The target is a SIR2 family protein from Oligella.

Target sequence: MDIESKLVDIFRSRSAGPFLFLGSGFSRRYLGLEDWKGLLSKFCVTGKPFEYYLSSANGSYPRVAALLAKDFNEYWWSASEYSQSVERFKSKVLDETSALRIEICNYLPTLDQSKAKESEYADEVKLLSNLNVDGVITTNWDMFIEQLFPEYKTYIGQEELLFSNPQEIGEIYKIHGCSTNSNTLYVRIVVTL

Starting minibinder sequence: SDDDDVPVVVDILEVNGLYIITVDRGNRTVIVIQDKEEDDDLKEEIDAAVYIVKNVIPPLRRR

This is the structural model for those sequences.
């Protein structure tokens, strides 16, 4: 039984459109993006591998990102490979996590969101875009979901969720931020607050 | 009355390398769609789906 038949059965058994939750695996499947480990590993520039940060964070990926961001910030201001980015984006720096967030947002658009990946899964993508869902919740930073539901209203981060005013149109909740605004990317500096 | 509903997994499907986990919580249905990882444990994926619906969805109310 294919995915179309399975989804049809789910919707027939329900009276109203459900919510979708779409995690990082979706970006990997349809856009060829790395998972969190793969993405963060690209910014391990000070000689410490991802596993070093993972052990220091007791397995918490948001905490890994915060620890990595601190080391990356020190590298970013002084490394020649980032000098152009520093000149362009230094006015957006708010704290020691800003450099990592900026460079993640610079990196994500350079990934080939290729038609080859969309072509391989083209029928699935079409099926997903045609679902009559009340809303979509995602932890993903890329803009893929917005492309599937272009008429839906997007709320970025927890703050916009609090001020959302649900309408007759569907909603997209990007609860971990979006690549269009580096300040919205979820990077946890303090594990417990 | 507004019940503090416990998430209930009502369907679990594996198709085309995806897990499709249907979770009910109160009057809300959430379809959790996850890409299957090579070393995935189905129980862990179900637990993650329940966690997501329990902890990420509660503020979502539609009238």
């Amino acid at each position: 039984m294919d995915i179309e038949s399975k989804l049809v059965d789910i919707f027939r058994s329900r009276s109203a459109g459900p919510f979708l939750f779409l995690g990082s695996g979706f970006s990997r499947r349809y856009l060829g993006l790395e998972d969190w480990k793969g993405l963060l590993s690209k910014f391990c520039v000070t000689g410490k591998p991802f596993e070093y940060y993972l052990s220091s964070a007791n397995g918490s990926y948001p905490r890994v990102a915060a620890l990595l961001a601190k080391d990356f910030n020190e590298y970013w201001w002084s490394a020649s490979e980032y000098s152009q980015s520093v000149e362009r984006f230094k006015s957006k720096v708010l704290d020691e996590t800003s450099a990592l967030r900026i460079e993640i947002c610079n990196y994500l658009p350079t990934l080939d969101q290729s038609k080859a990946k969309e072509s391989e899964y083209a029928d699935e993508v079409k099926l997903l875009s045609n679902l009559n869902v009340d809303g979509v919740i995602t932890t993903n930073w890329d803009m893929f979901i917005e492309q599937l539901f272009p008429e839906y209203k997007t709320y970025i981060g927890q703050e916009e969720l609090l001020f959302s005013n649900p309408q007759e149109i569907g909603e997209i909740y990007k609860i971990h931020g979006c690549s269009t605004n580096s300040n919205t990317l979820y990077v946890r500096i303090v594990v417990t607050l | 009355s507004d019940d503090d509903d416990v998430p209930v997994v009502v369907d679990i499907l594996e198709v085309n390398g995806l897990y499709i986990i249907t979770v009910d919580r109160g009057n809300r249905t959430v379809i959790v769609i996850q890409d299957k990882e090579e070393d995935d444990d189905l129980k862990e994926e179900i637990d993650a789906a329940v966690y997501i619906v329990k902890n990420v969805i509660p503020p979502l109310r539609r009238r």

All structures and outcomes here were computed from models of the binding interface, and none was measured.

The first design carried R61K, at the end of the binder's helix, and predicted affinity was essentially unchanged. Arginine and lysine both only grazed target P166. New contacts appeared elsewhere without a net benefit, so the starting sequence remained the incumbent.

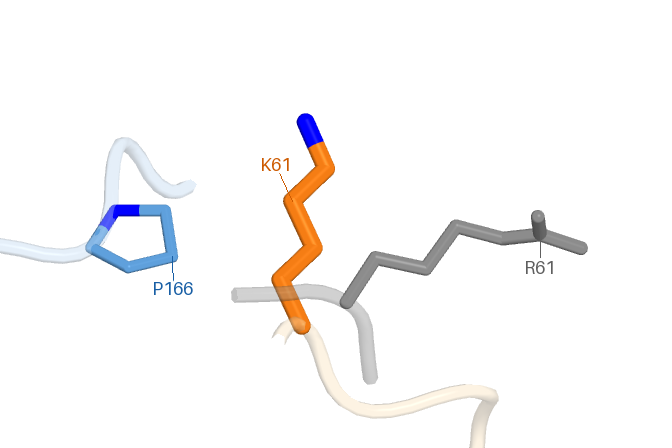
R61K beside target P166, with the old side chain gray, the new one orange and target residues blue. Throughout, dashed lines are the polar contacts of just the one model drawn; the text goes by what most predictions agree on, which may be fewer bonds.

V10A in the binder's first strand and E37Y in a loop together made an equally good predicted binder and were not kept. Position 10 stayed at the fringe of target R14, while tyrosine gave up the glutamate's salt bridge to target R28. The binder shifted and apparently managed without that charge pair.

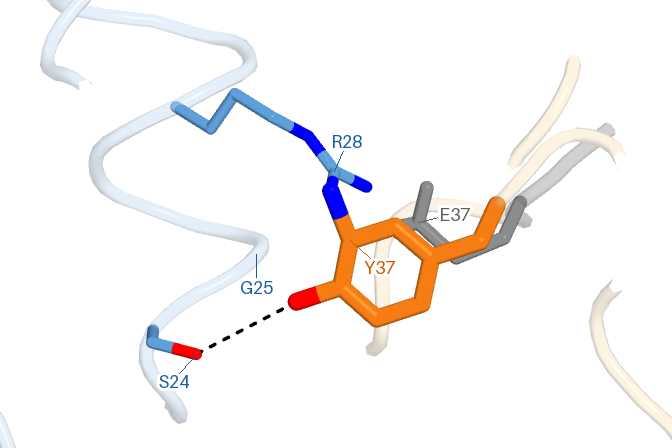
E37Y with target S24, G25 and R28.

Two helix substitutions, I52L and L60I, were neither favored nor disfavored by the calculation. Leucine at 52 still lay against target F21, but isoleucine at 60 lost the leucine's contacts with target F19, I137 and Y173 as the binder moved. The contacts do not explain why this cost so little. The incumbent stayed.

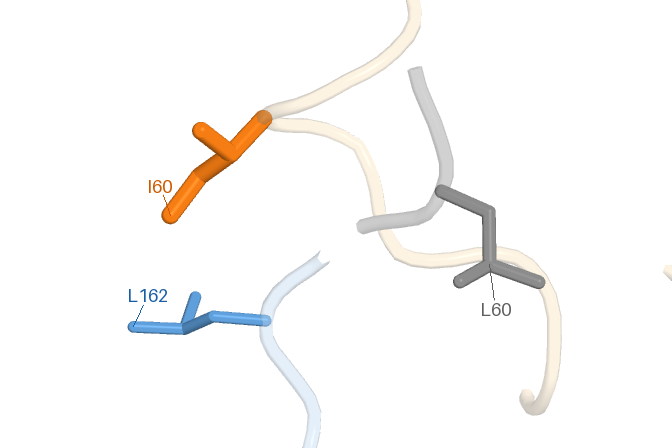
L60I near target L162, with the old binder overlaid on the new pose.

The loop substitutions E37R and R62A left predicted affinity about where it was, and neither was retained. Reversing the charge at 37 removed the salt bridge to target R28, again suggesting it was dispensable. Alanine at 62 lost only a glancing contact with target Q167.

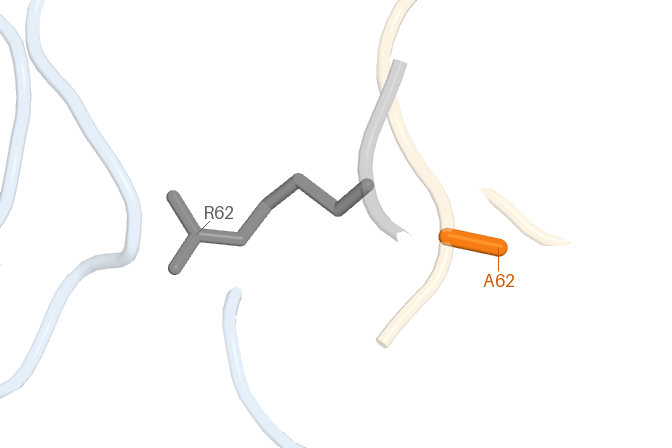
R62A, with the old binder overlaid on the new pose and no target residue near enough to draw.

With D35S, in the third strand, the binder was about as likely to bind, by the model. Aspartate had touched target G25 and formed salt bridges with target R28 and R29, whereas serine simply rested against that R29. Pairing with these arginines seemed to add little, and the incumbent was unchanged.

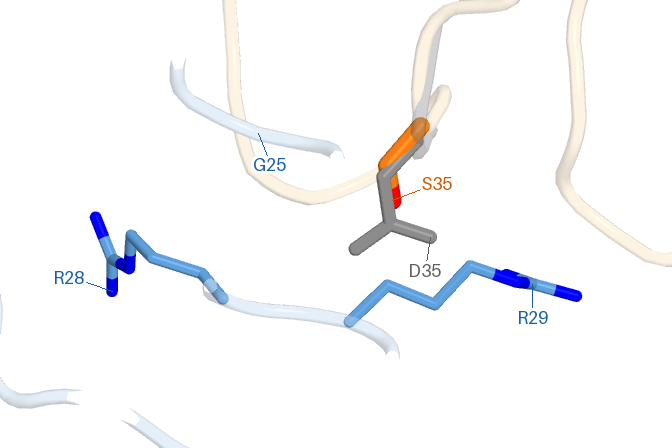
D35S with target G25, R28 and R29.

Combining I33L in the third strand with A48N in the helix gave a better predicted binder. Leucine kept the hydrophobic contacts with target L22 and F26, although the backbone hydrogen bond to target F21 was lost. Asparagine reached target F21 and L193, where alanine had made no consistent contact. The binder also shifted, bringing its N16 into a hydrogen bond with target E124 and its L18 against target I3. Neither substitution can be credited alone, and both entered the new incumbent.

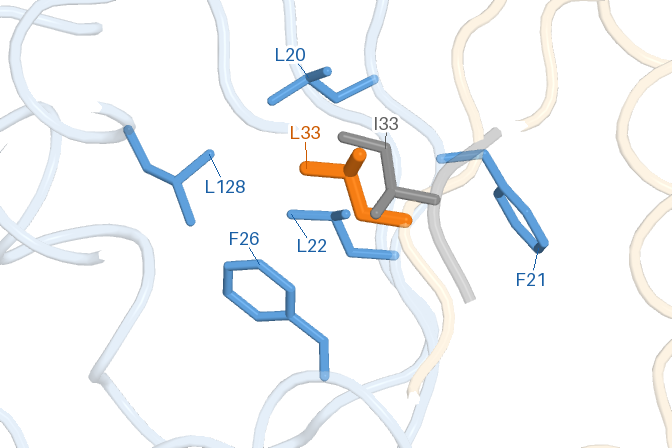
I33L among target L20, F21, L22, F26 and L128.

I31F, in the middle of the third strand, lowered predicted affinity and was dropped. Isoleucine had nestled among target I10, F11, P18 and L20 while its backbone paired with target F19 and F21. Phenylalanine preserved all this and also reached target R14, but the binder moved and its first two strands lost contacts with target D2, I3 and I10. The ring may have been too bulky to fit without displacing its neighbors.

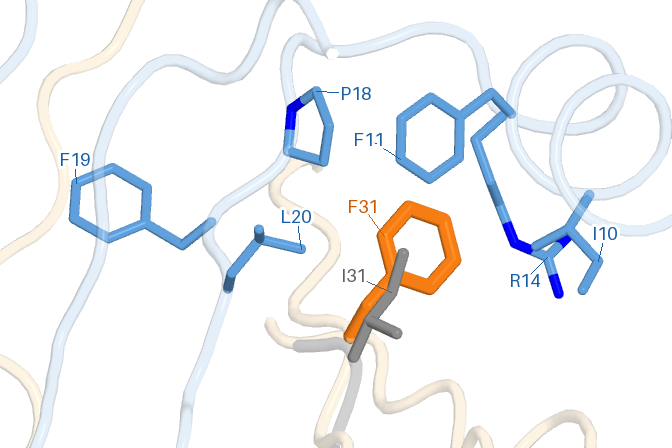
I31F with target I10, F11, R14, P18, F19 and L20.

The helix substitution P59H was favored by the calculation. Proline had made no lasting contact, whereas histidine lay against target L162 and hydrogen-bonded to its backbone. Next door, binder L60 gained contacts with target F19 and L161. Histidine offers a hydrogen-bonding group that proline lacks, and removing proline may also have relaxed the helix. This design became the incumbent.

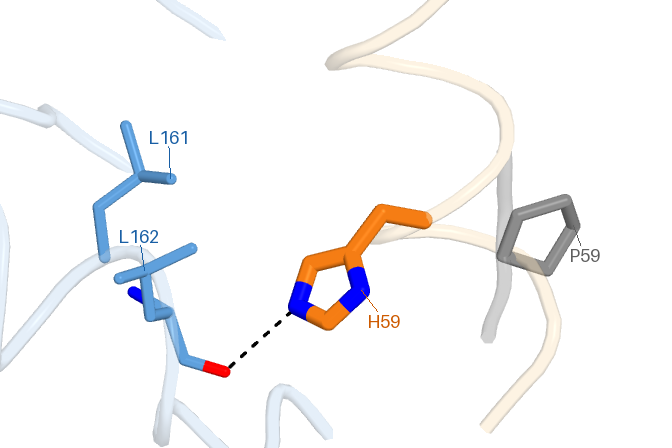
P59H with target L161 and L162, the old binder overlaid on the new pose.

T22M in the second strand, together with I31W, produced a far poorer predicted binder. Methionine touched target I10 just as threonine had. Tryptophan kept the backbone pairing but lost target I10, and in the shifted complex binder T29 parted from target P18. Crowding at 31 would agree with the phenylalanine result, though T22M may have contributed. Both were discarded.

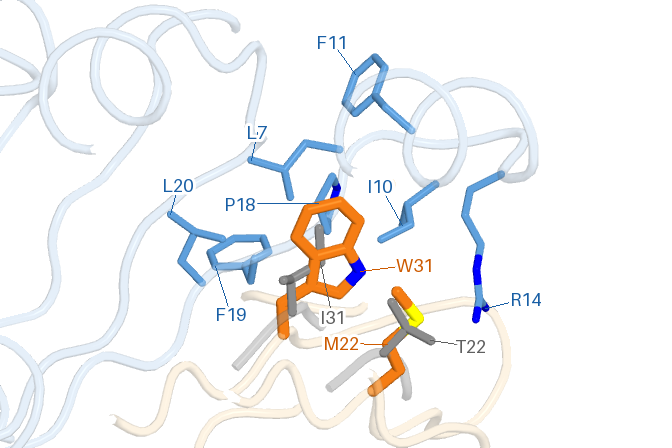
I31W and T22M with target residues including L7, I10, F11, P18 and L20.

When the loop substitution N16Q was paired with V32F in the third strand, predicted affinity fell sharply. Glutamine traded the hydrogen bond to target E124 for contacts with target D2 and I3, and neighboring binder G17 lost its backbone hydrogen bond to target R29. Phenylalanine at 32 met target F21, as valine had. Either a rearranged loop or the added bulk could have been responsible, and the incumbent stood.

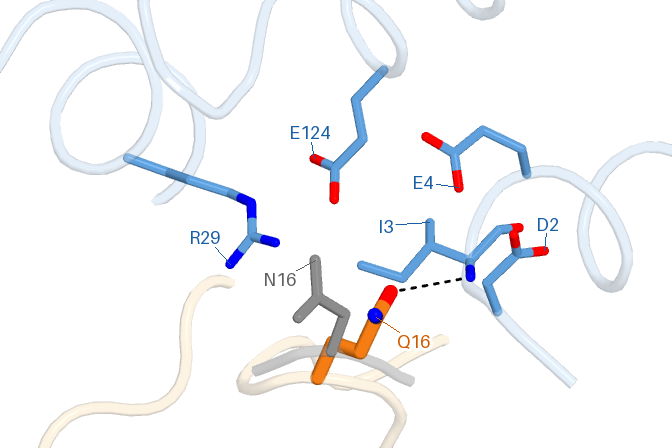
N16Q with target D2, I3, E4, R29 and E124.

A design with L13V and L18F, in the first and second strands, plus R61H was strongly disfavored by the calculation. Valine retained target K6, and phenylalanine added target Y30 to the leucine's contacts. The clearest loss was at 61. In this incumbent, unlike at the start, the arginine lay against target F19, formed salt bridges with target D134 and E171, and hydrogen-bonded to the D134 backbone. The shorter, mostly neutral histidine reached only target P166. That plausibly hurt, but it was not tested separately, and none of the three was kept.

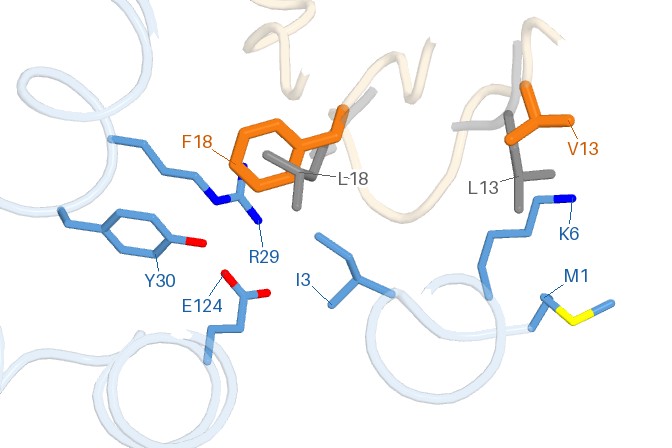
L18F and L13V with target M1, I3, K6, R29, Y30 and E124.

E38D in a loop, with D41Q and E45Y in the helix, raised predicted affinity. Direct contacts do not explain it: none of the new side chains consistently touched the target, and of the old ones only E45 had brushed target F21. Removing two negative charges may have helped indirectly. All three passed into the incumbent.

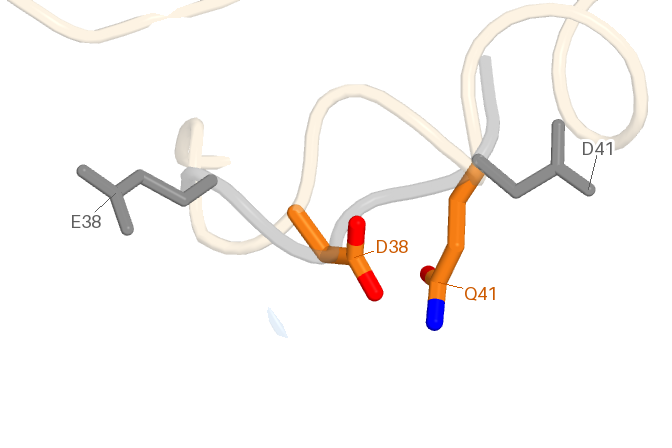
E38D and D41Q, with the old binder overlaid on the new pose and no target residue within drawing range.

V15I, in the first strand, made no appreciable difference to predicted affinity. Isoleucine kept target D2 and I3 and extended to target K6, so there seemed to be room for another methyl group but little reward. Valine stayed.

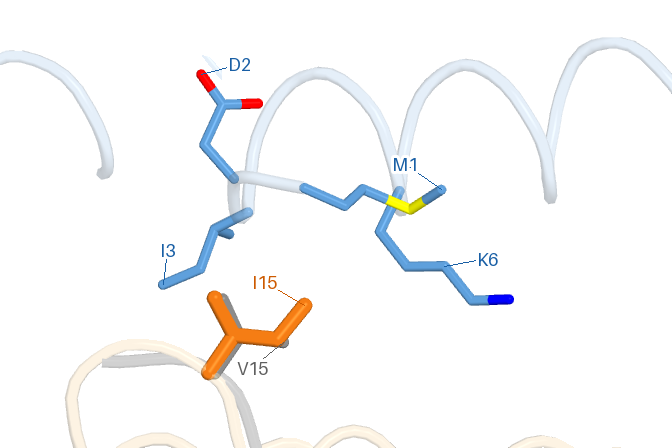
V15I with target M1, D2, I3 and K6.

T29D, in the third strand, made the binder less likely to bind, by the model. Threonine had hydrogen-bonded to target R14 and nestled against both it and target P18. Aspartate kept the backbone pairing with target F19 and formed a salt bridge to R14, but lost that close fit, while binder D24 lost its own bridge to the same arginine. The new charge pair apparently just displaced an existing one, and threonine was retained.

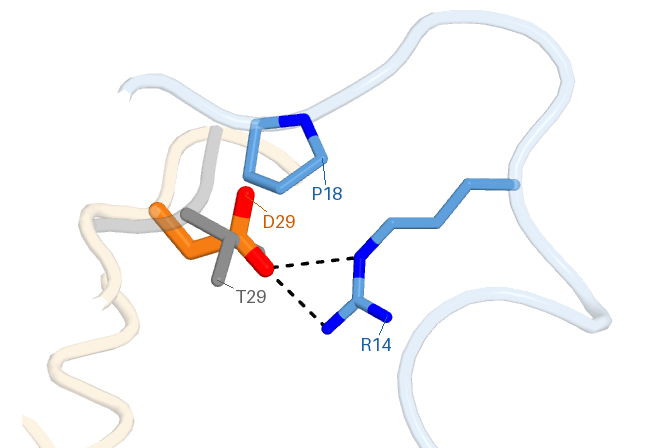
T29D with target R14 and P18.

Predicted affinity was lower for I20V, in the second strand, combined with R61W. The smaller valine held target I3 but no longer reached target L7. Tryptophan made no stable contact, forfeiting the arginine's interactions with target F19, D134 and E171. Either loss could have mattered, and the incumbent was kept.

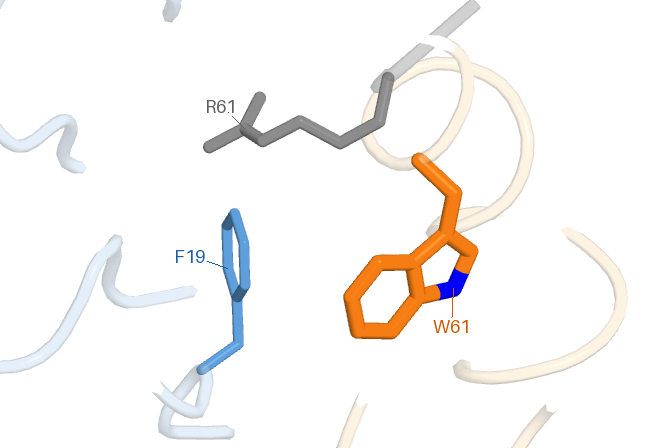
R61W near target F19, with the old binder overlaid on the new pose.

The helix substitution L60T yielded a much poorer predicted binder and was rejected. Leucine had spanned target F19, L161 and Y173, while threonine reached only L161. Binder N48, I52 and I57 also lost contacts, suggesting that a short, polar side chain loosened the helix's fit. The earlier L60I had lost contacts without a penalty, but it kept a hydrophobic side chain and came with I52L in a different background.

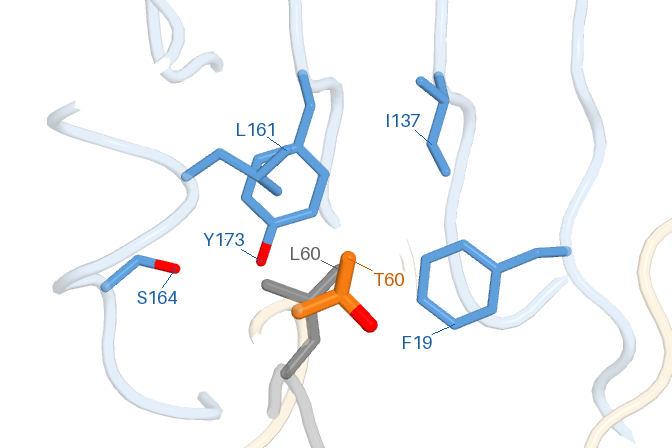
L60T with target F19, I137, L161, S164 and Y173.

The best design overall carried I33L, E38D, D41Q, E45Y, A48N and P59H. It was a far better predicted binder than the starting sequence, with a confidently modelled interface.

Final sequence: SDDDDVPVVVDILEVNGLYIITVDRGNRTVIVLQDKEDDDQLKEYIDNAVYIVKNVIPHLRRR

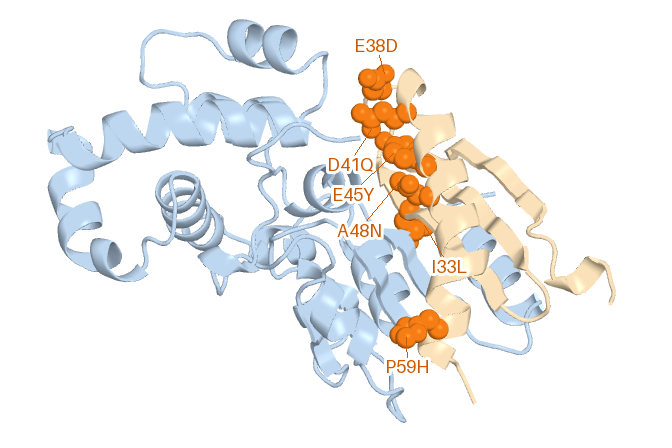
The final complex, with the target pale blue, the binder pale orange and side chains that differ from the start shown as orange spheres.

For this target, the predictions favor a binder strand that pairs through positions 29 and 31 with the backbone of target F19 and F21. Along that strand they prefer threonine to aspartate at 29 and isoleucine to a large aromatic at 31, with modest aliphatic side chains at 32 and 33. Binder L13, V15, L18 and I20 cover the target's N-terminal region, and binder N16 holds a loop against target R29.

On the binder's helix, the predictions favor histidine at 59 for the backbone of target L162, and leucine at 60 for the hydrophobic patch of target F19, L161 and Y173. Arginine at 61, facing target D134 and E171, also appears useful, as do asparagine at 48 and fewer acidic residues early in the helix, though that evidence comes from combined substitutions. Salt bridges from binder positions 35 and 37 seemed individually optional in the starting design. The changes to avoid, by these calculations, are aromatic bulk in the middle of the pairing strand, a second acid competing for target R14, and a small polar residue at binder position 60.